Scientist: The target is the thioredoxin domain of Drosophila melanogaster Thioredoxin-T: VYPVRNKDDLDQQLILAEDKLVVIDFYADWCGPCKIIAPKLDELAHEYSDRVVVLKVNVDENEDITVEYNVNSMPTFVFIKGGNVLELFVGCNSDKLAKLMEKHAG

The starting antibody Fv, numbered sequentially along each chain (H: for heavy, L: for light, with target residues unprefixed), is: VH: QVQLVQSGAEVKKPGASVKVSCKASGYDFNDYIINWMRQAPGQGLEWMGWIVPSFDLPKYADKFQGRVTFTLDTSISTAYMELSRLRSDDTAVYYCARANADGTYFPYWGQGTLVTVSS VL: DVVMTQSPLSLPVTLGQPASISCRSSQSLKTKLGINLLHWYLQKPGQSPQLLIYKASNRFSGVPDRFSGSGSGTDFTLKISRVEAEDVGVYYCMQSLHEPPTFGQGTKLEIK

Modelled complex:
């Protein structure tokens, strides 16, 4: 899972992803559910590495990105393909995260 | 609507164990963390720990490590707290509470379960 | 652990008058983004705690607008603009920035 440094870095990663699904994990260090689901996200990132680019954004370090995507709760997973937001998913339900990854990766 | 319903009051002797249930309804049980708190008579609130239903993963406050166990039965949307080797100062009302998505505050609480430990 | 200190511990109030409760923390409760992880609960007699205010100043759904929260960092205030009989109970602040989450000792509001 790639830690996004700033808005320019995010824009670069979105371009480099080309046709692949991009999943952005919006998190904070004070968010317990964020820390708990992170290992599952790492697992899914490895499993789908041929079709999915997984990024993470620390909301405390990237306010501009966080506002741009209208993230109001953590964790939030934003699913993007071809520069278009497909869906947002909020929370730490790992089964739902896995199902959404499979749904959009194709 | 979100609701947490706890098991009834218990009277125990020192050295025994107690298991309190917390049945959740009105939401997907796996979406939110369940916290456990207690309140001794005439005292304030004390955090005991939490459990993440989608991972079946508990975290315990240091004070209770080794004496408390959090478990789940997701098929009936129920969380359990078991406290062992009870002492008289474990007499308290025990609460379960559902956290918000980021885990930082507790919008929904069970009604409480009084556990009395007396010799 | 972060120590949460409430003042006053006992608060007798005449119906219809304002009330104010202070909560101080031993460490800052403010995130780098400026979010204050300080929350207020009311425990009415014989009931479980109920959420009033989250993240310092946000009223929870269904909470009357006579309740307001303010403050930042280490100093926070809960205000009731006009106390009603249903407001009787014990008010707790709670911090959740630092593990473990900790509560204030409570402020008992009574009608005199």
């Amino acid at each position: 899972v790639y830690p996004v440094r700033n808005k320019d870095d995010l824009d670069q990663q979105l371009i480099l992803a080309e046709d692949k699904l991009v999943v952005i994990d919006f998190y904070a260090d004070w968010c317990g559910p964020c820390k708990i689901i992170a290992p599952k996200l790492d697992e899914l990132a490895h499993e789908y590495s041929d079709r999915v680019v997984v990024l993470k954004v620390n909301v405390d370090e990237n306010e501009d990105i966080t506002v741009e995507y209208n993230v109001n709760s953590m964790p939030t997973f934003v699913f993007i393909k071809g520069g278009n937001v497909l869906e947002l998913f909020v929370g730490c339900n790992s089964d739902k995260l896995a199902k959404l990854m499979e749904k959009h990766a194709g | 609507q979100v609701q947490l319903v706890q098991s009834g009051a218990e009277v125990k002797k020192p050295g025994a164990s107690v298991k309190v249930s917390c049945k959740a309804s009105g939401y997907d049980f796996n979406d939110y963390i369940i916290n456990w708190m207690r309140q001794a008579p005439g005292q304030g609130l004390e955090w005991m720990g939490w459990i993440v239903p989608s991972f079946d993963l508990p975290k315990y406050a240091d004070k209770f490590q080794g004496r408390v166990t959090f478990t789940l039965d997701t098929s009936i949307s129920t969380a359990y707290m078991e406290l062992s080797r009870l002492r008289s100062d474990d007499t308290a009302v025990y609460y379960c509470a559902r956290a918000n998505a980021d885990g930082t505050y507790f919008p929904y609480w069970g009604q409480g379960t009084l556990v009395t430990v007396s010799s | 652990d972060v120590v949460m200190t409430q003042s006053p511990l006992s608060l007798p109030v005449t119906l219809g008058q304002p009330a104010s409760i202070s909560c101080r923390s031993s460490q800052s409760l403010k995130t780098k983004l400026g979010i204050n992880l300080l929350h207020w609960y009311l425990q009415k007699p014989g009931q479980s705690p109920q959420l009033l205010i989250y993240k310092a100043s946000n009223r929870f759904s269904g909470v009357p607008d006579r309740f307001s929260g303010s403050g930042s960092g280490t100093d926070f205030t809960l205000k009731i603009s006009r106390v009603e009989a249903e407001d009787v109970g014990v008010y707790y602040c709670m911090q959740s920035l630092h593990e473990p989450p900790t509560f204030g000792q409570g402020t008992k509001l009574e009608i005199k």

All structures and outcomes here are computed predictions, not measurements.

Do H:F55L and H:A101L together make this a weaker binder?

Colleague: Not weaker; it is predicted to be far stronger, and this candidate becomes the running best. In CDR-H2, H:Leu55 lies against Ile36, Ile37, Lys40 and Ser94, as the phenylalanine does, and the backbone of H:Ser54 gains a hydrogen bond to Ser94. In CDR-H3, H:Ala101 only grazes Pro33, Ser73, Met74, Pro75 and Val90, whereas leucine reaches far enough to rest on Val90. A better hydrophobic fit is plausible, but neither mutation can take the credit alone.

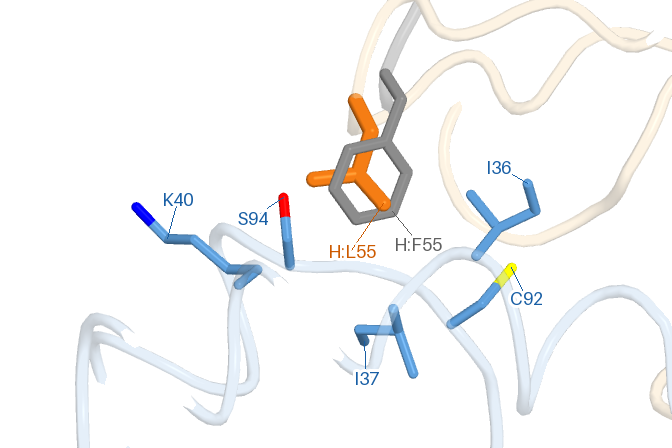
H:F55L beside Ile36, Ile37, Lys40 and Ser94, with the old side chain gray, the new one orange and target residues blue. The close-ups each come from a single predicted structure, whose polar contacts are dashed; the text goes by what most predictions agree on, which may be fewer bonds.

Scientist: Does L:L97V make the binder stickier?

Colleague: No, less sticky in the prediction, so the leucine stays. L:Leu97 in CDR-L3 leans on Trp30, which the shorter valine hardly reaches. Other contacts shift too, including H:Leu57 leaving Ile36, but poorer coverage of the tryptophan ring is a likely cause.

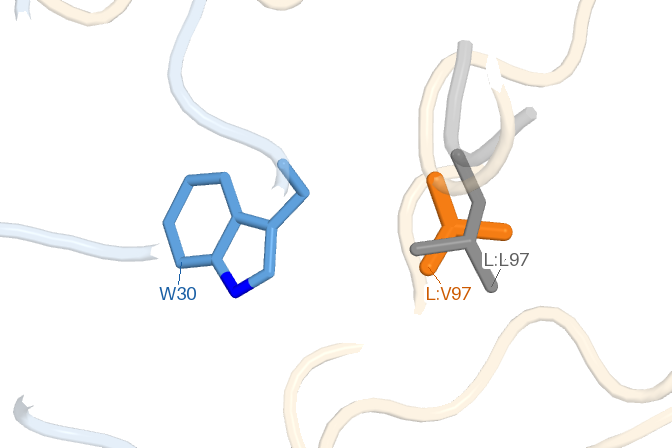
L:L97V next to the target's Trp30.

Scientist: In what direction, if any, would H:I34M with H:L57K move binding?

Colleague: Predicted binding stays put, and neither is kept. Position H:34 has no lasting target contact with either side chain. H:Lys57 meets Ile36 as the leucine does, presumably through the hydrocarbon stretch of its side chain.

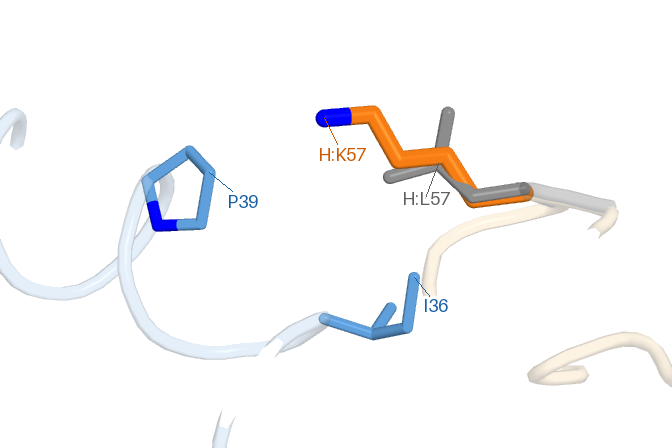
H:L57K with the target's Ile36 and Pro39.

Scientist: Would H:D28T leave the antibody binding any differently from the running best?

Colleague: Yes, more weakly as modelled, so it is dropped. H:Asp28 in CDR-H1 forms a salt bridge with Lys96, which neutral threonine only brushes. H:Asp102 also loses its packing against Trp30, and L:Leu33 against Asp60. The cost could lie in these distant changes, so we cannot simply blame the missing charge.

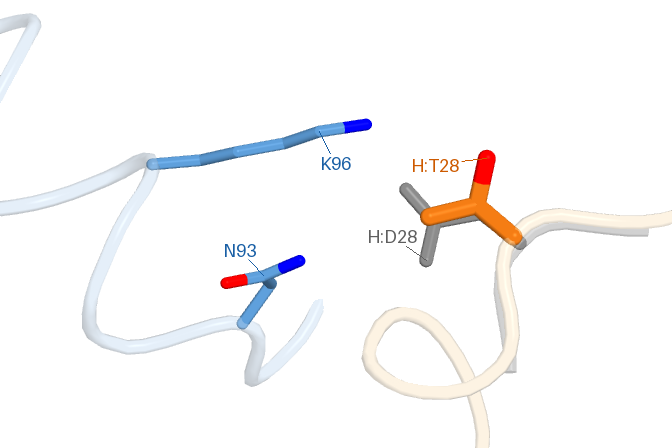
H:D28T near the target's Asn93 and Lys96.

Scientist: Is complex formation favoured or disfavoured by H:D102Y?

Colleague: Strongly disfavoured in the prediction, and the aspartate stays. H:Asp102 in CDR-H3 nestles against Trp30 and Met74. With tyrosine, the complex cannot be modelled reliably. The ring may be too large for the site, but there are no trustworthy new contacts to confirm that.

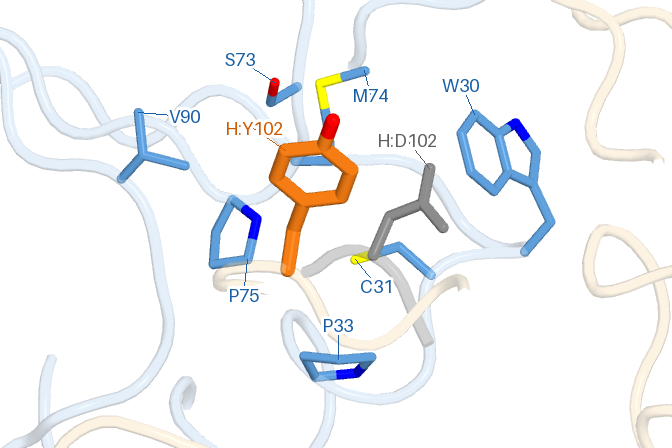
H:D102Y among the target's Trp30, Pro33, Ser73 and Met74.

Scientist: Might H:I33V make it a weaker binder?

Colleague: Slightly stronger, in fact, by prediction, and it joins the running best. Both side chains sit against Pro33 from CDR-H1. Valine keeps that nonpolar contact with one carbon fewer, though the contacts do not explain the small gain.

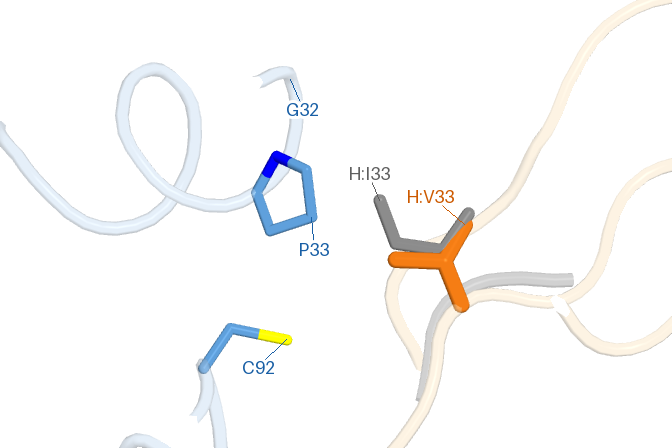
H:I33V beside the target's Gly32, Pro33 and Cys92.

Scientist: Does H:P107D make it stickier to the target?

Colleague: No, it is expected to be less sticky, so the proline remains. Neither residue holds a contact with the target, yet H:Trp50 comes away from Pro33. Proline restricts the backbone and may help shape CDR-H3, which would make this an indirect effect.

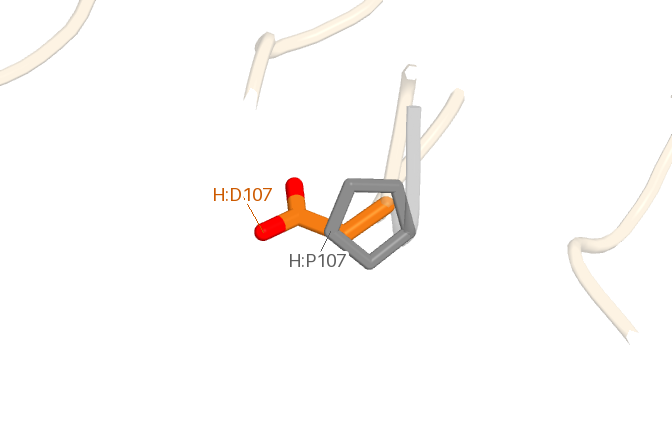
H:P107D, with no target residue near enough to show.

Scientist: Which way, if at all, would H:S54D move binding?

Colleague: Downward, as computed, and the serine stays. H:Ser54 hydrogen-bonds to the backbone of Cys92 and Ser94 and lies against Asn93. Aspartate still bonds to Ser94 but brings its negative charge close to Asp95, while H:Leu55 loses Ile37, Lys40 and Ser94. A small neutral hydroxyl seems to suit this stretch of backbone better.

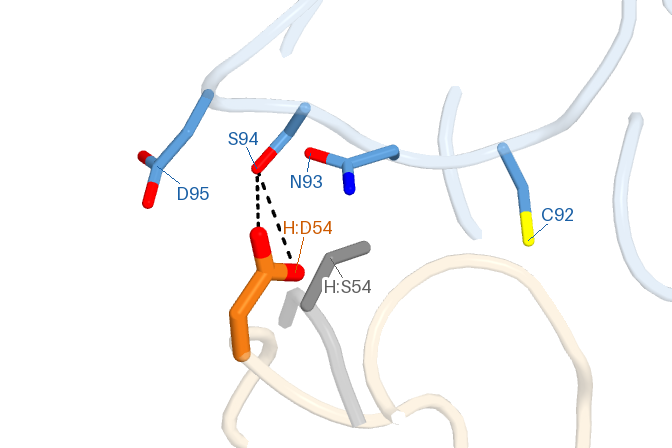
H:S54D with the target's Cys92, Asn93, Ser94 and Asp95.

Scientist: Would a candidate with H:L55M bind any differently?

Colleague: Essentially no differently in the prediction, so it is not adopted. Methionine, also hydrophobic, keeps the leucine's contacts with Ile36, Ile37 and Ser94, though not Lys40. Elsewhere, L:Lys32 gains a salt bridge to Glu61 and H:Asp102 stops packing against Met74.

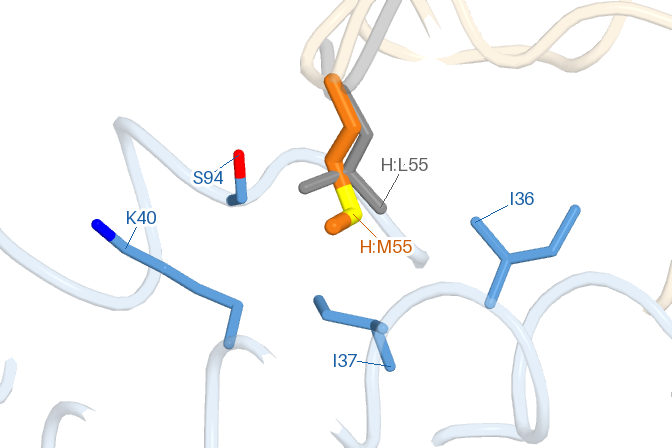
H:L55M beside the target's Ile36, Ile37, Lys40 and Ser94.

Scientist: Does H:D102L favour or disfavour complex formation?

Colleague: It is predicted to disfavour it heavily, and is discarded. The aspartate's fit against Trp30 and Met74 gives way to an uncertain binding arrangement. Leucine is much nearer aspartate in size than tyrosine is, so bulk alone seems an incomplete explanation; polarity or charge may matter too.

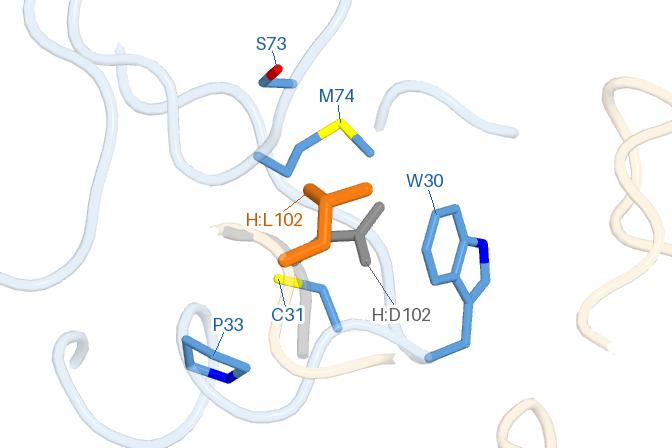
H:D102L among the target's Trp30, Cys31, Ser73 and Met74.

Scientist: I wonder whether H:W50M weakens binding.

Colleague: No, predicted binding is slightly stronger, making this the running best. H:Trp50 in CDR-H2 covers Gly32, Pro33 and Ile36, and methionine retains Gly32 and Ile36. A flexible side chain may settle more easily against this helix, although the contacts alone show no reason for a gain.

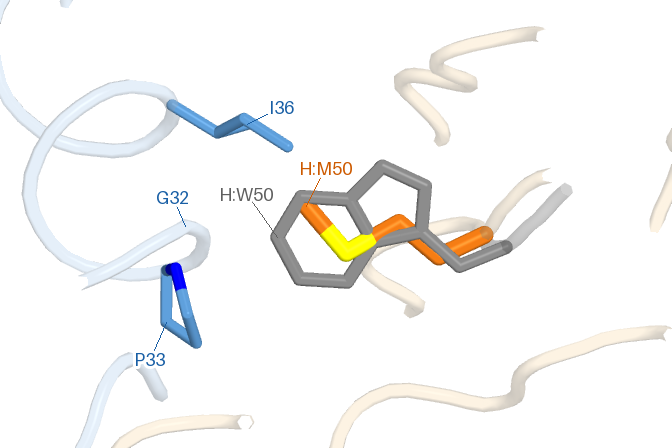
H:W50M with the target's Gly32, Pro33 and Ile36.

Scientist: Do H:V33Y and H:D102V together make the binder stickier?

Colleague: No, far less sticky as modelled, and neither is carried forward. In the running best, H:Val33 touches Pro33, while H:Asp102 contacts Trp30 and Met74 and shares a main-chain hydrogen bond with the latter. The candidate has no dependable placement on the target. That resembles the other H:Asp102 replacements, but the tyrosine's share is unknown.

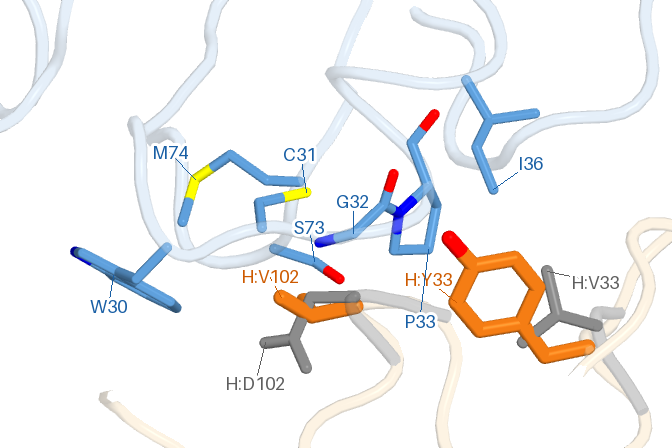
H:V33Y and H:D102V near the target's Trp30, Pro33, Ile36 and Met74.

Scientist: In what direction, if any, would H:L101A with L:L97M shift binding?

Colleague: Downward in the prediction, so both leucines stay. Alanine gives up the firm contact of H:Leu101 with Val90 and merely skims that area, whereas L:Met97 still rests on Trp30. Lost packing at Val90 is a reasonable suspect, but the mutations are not separated.

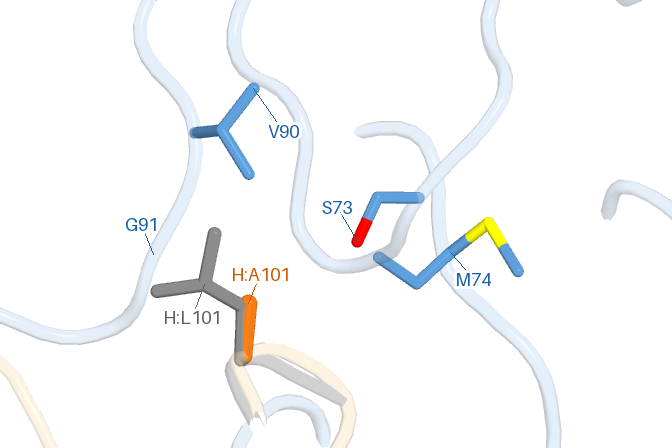
H:L101A beside the target's Ser73, Met74, Val90 and Gly91.

Scientist: Would H:L55A change how strongly the running best binds?

Colleague: No real change is predicted, and leucine is retained. Alanine loses Ile37, Lys40 and Ser94 and scarcely reaches Ile36. H:Leu57 also leaves Ile36, while H:Val52 picks up Cys92. For all its contacts, the H:Leu55 side chain appears dispensable.

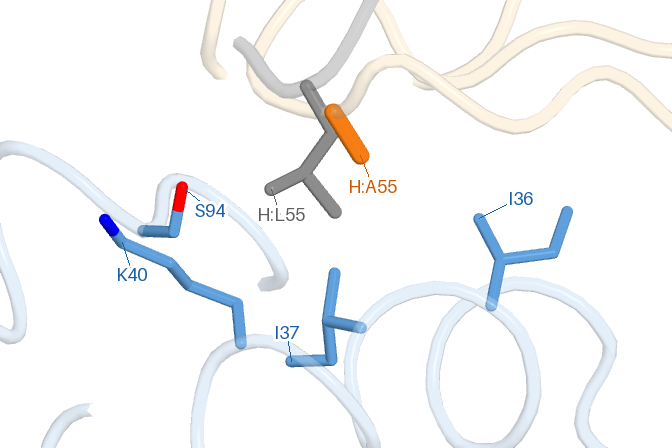
H:L55A with the target's Ile36, Ile37, Lys40 and Ser94.

Scientist: Is complex formation favoured or disfavoured by L:L33N?

Colleague: Neither; modelled formation is about the same, and the running best stands. L:Leu33 in CDR-L1 lies against Val59 and Glu63. Asparagine keeps Glu63 and hydrogen-bonds to Asp60 and the Val59 backbone, and H:Val52 again gains Cys92. Polar bonds seem an even trade for nonpolar packing at this acidic patch.

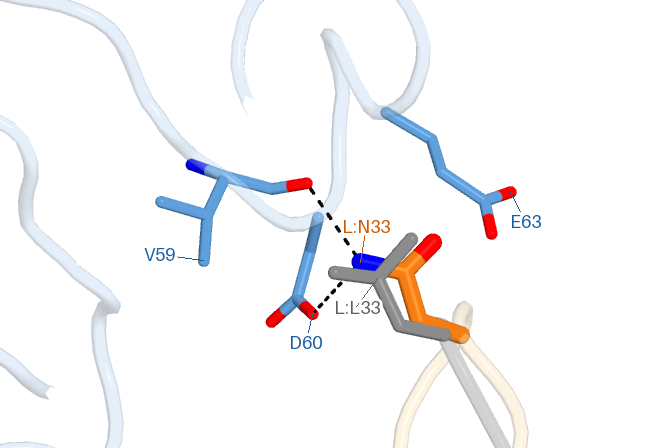
L:L33N near the target's Val59, Asp60 and Glu63.

Scientist: Can you tell me whether H:S54D with H:L55M makes a weaker binder?

Colleague: Yes, a weaker one is predicted, so the pair is set aside. H:Asp54 hydrogen-bonds to Ser94 and the Asp95 backbone but lacks the serine's bond to Cys92, and H:Met55 loses Ile36. On an earlier running best, H:S54D alone is harmful and H:L55M neutral, which points to the aspartate. Its hydrogen bonds may not repay the cost of placing a charge here.

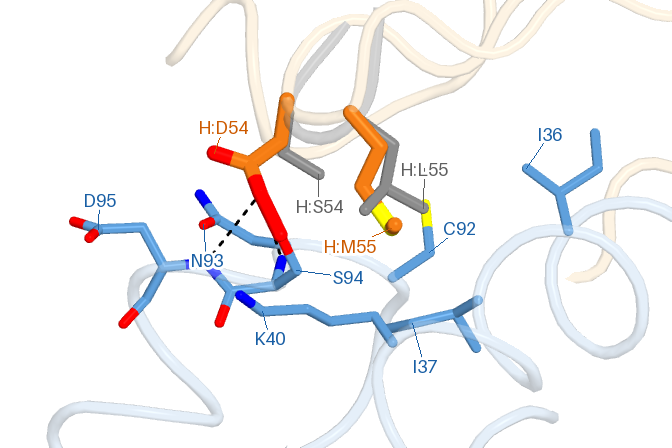
H:S54D and H:L55M with the target's Ile36, Lys40, Cys92, Ser94 and Asp95.

Scientist: Does H:D102R make the antibody stickier?

Colleague: No, it is computed to be much less sticky, and is not kept. The aspartate's packing against Trp30 and Met74 and its backbone bond to Met74 give way to a structure too uncertain to interpret. Arginine is long and positive, so merely being charged does not seem enough.

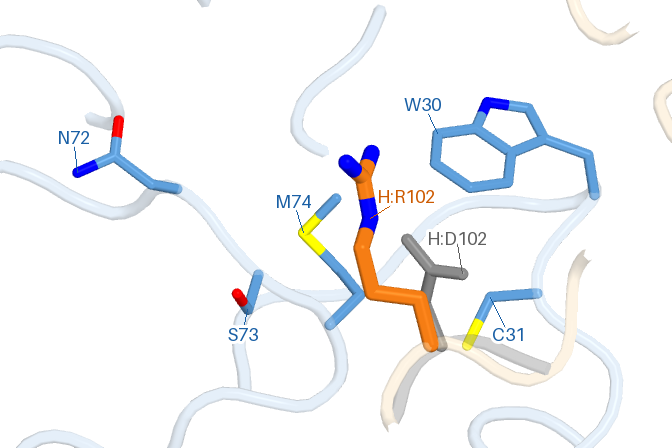
H:D102R among the target's Trp30, Asn72, Ser73 and Met74.

Scientist: Where, if anywhere, would L:L37V move binding?

Colleague: Predicted binding stays about level, and the leucine remains. L:Leu37 touches Trp30, while valine makes no persistent target contact. L:Lys32 gains a salt bridge to Glu61 and H:Val52 meets Cys92, so either these compensate or this particular tryptophan contact matters little.

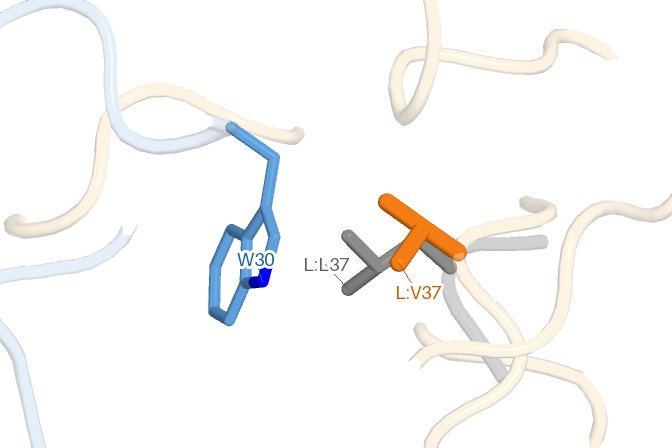
L:L37V with the target's Trp30.

Scientist: Would H:D28L leave it binding any differently from the running best?

Colleague: Essentially no differently as modelled, so the aspartate stays. Leucine gives up the Lys96 salt bridge for a glancing contact, and the backbone bond between H:Asp102 and Met74 goes too. Since threonine and leucine both remove the bridge, its loss alone cannot explain the threonine result.

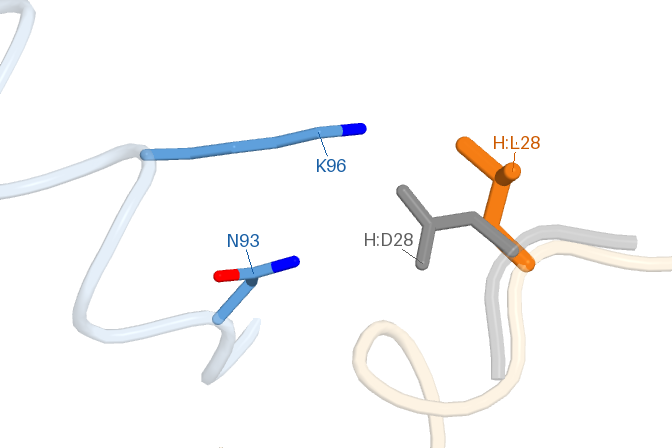
H:D28L near the target's Asn93 and Lys96.

Scientist: Which design is best overall?

Colleague: The one carrying H:I33V, H:W50M, H:F55L and H:A101L, with the light chain unchanged. It has a confidently modelled interface and is predicted to bind far better than the start: VH: QVQLVQSGAEVKKPGASVKVSCKASGYDFNDYVINWMRQAPGQGLEWMGMIVPSLDLPKYADKFQGRVTFTLDTSISTAYMELSRLRSDDTAVYYCARANLDGTYFPYWGQGTLVTVSS VL: DVVMTQSPLSLPVTLGQPASISCRSSQSLKTKLGINLLHWYLQKPGQSPQLLIYKASNRFSGVPDRFSGSGSGTDFTLKISRVEAEDVGVYYCMQSLHEPPTFGQGTKLEIK

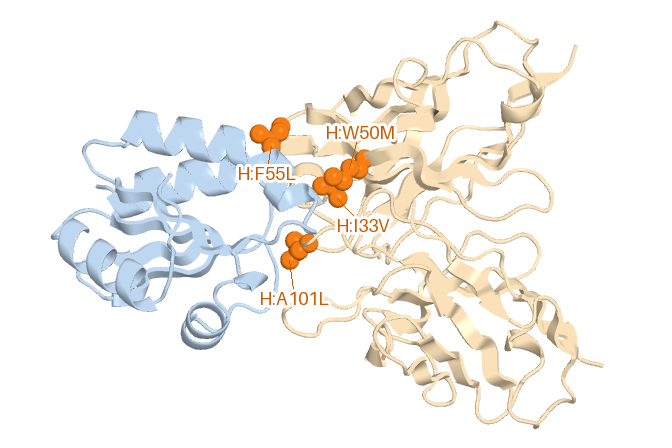
The whole final complex, with the target pale blue, the binder pale orange and side chains that differ from the start as orange spheres.

Scientist: What does this target want from a binder?

Colleague: Above all, the predictions favour aspartate at H:102, against Trp30 and Met74, over aromatic, aliphatic or positive replacements. They also favour small, neutral serine at H:54 for the backbone of Cys92 and Ser94, leucine's reach at L:97 for Trp30, and probably leucine at H:101 for Val90, although that is never isolated. Along the helix from Gly32 to Ile36, the smaller hydrophobic H:Val33 and H:Met50 each bring a slight predicted gain.

There is more freedom elsewhere: H:55 accepts leucine, methionine or alanine, H:57 lysine, L:33 asparagine and L:37 valine. H:Asp28 and H:Asp31 both pair with Lys96, but the former can give way to leucine and the latter is untested. The predictions argue against replacing H:Asp102, putting aspartate at H:54 or H:107, shortening L:Leu97 to valine, or placing threonine at H:28.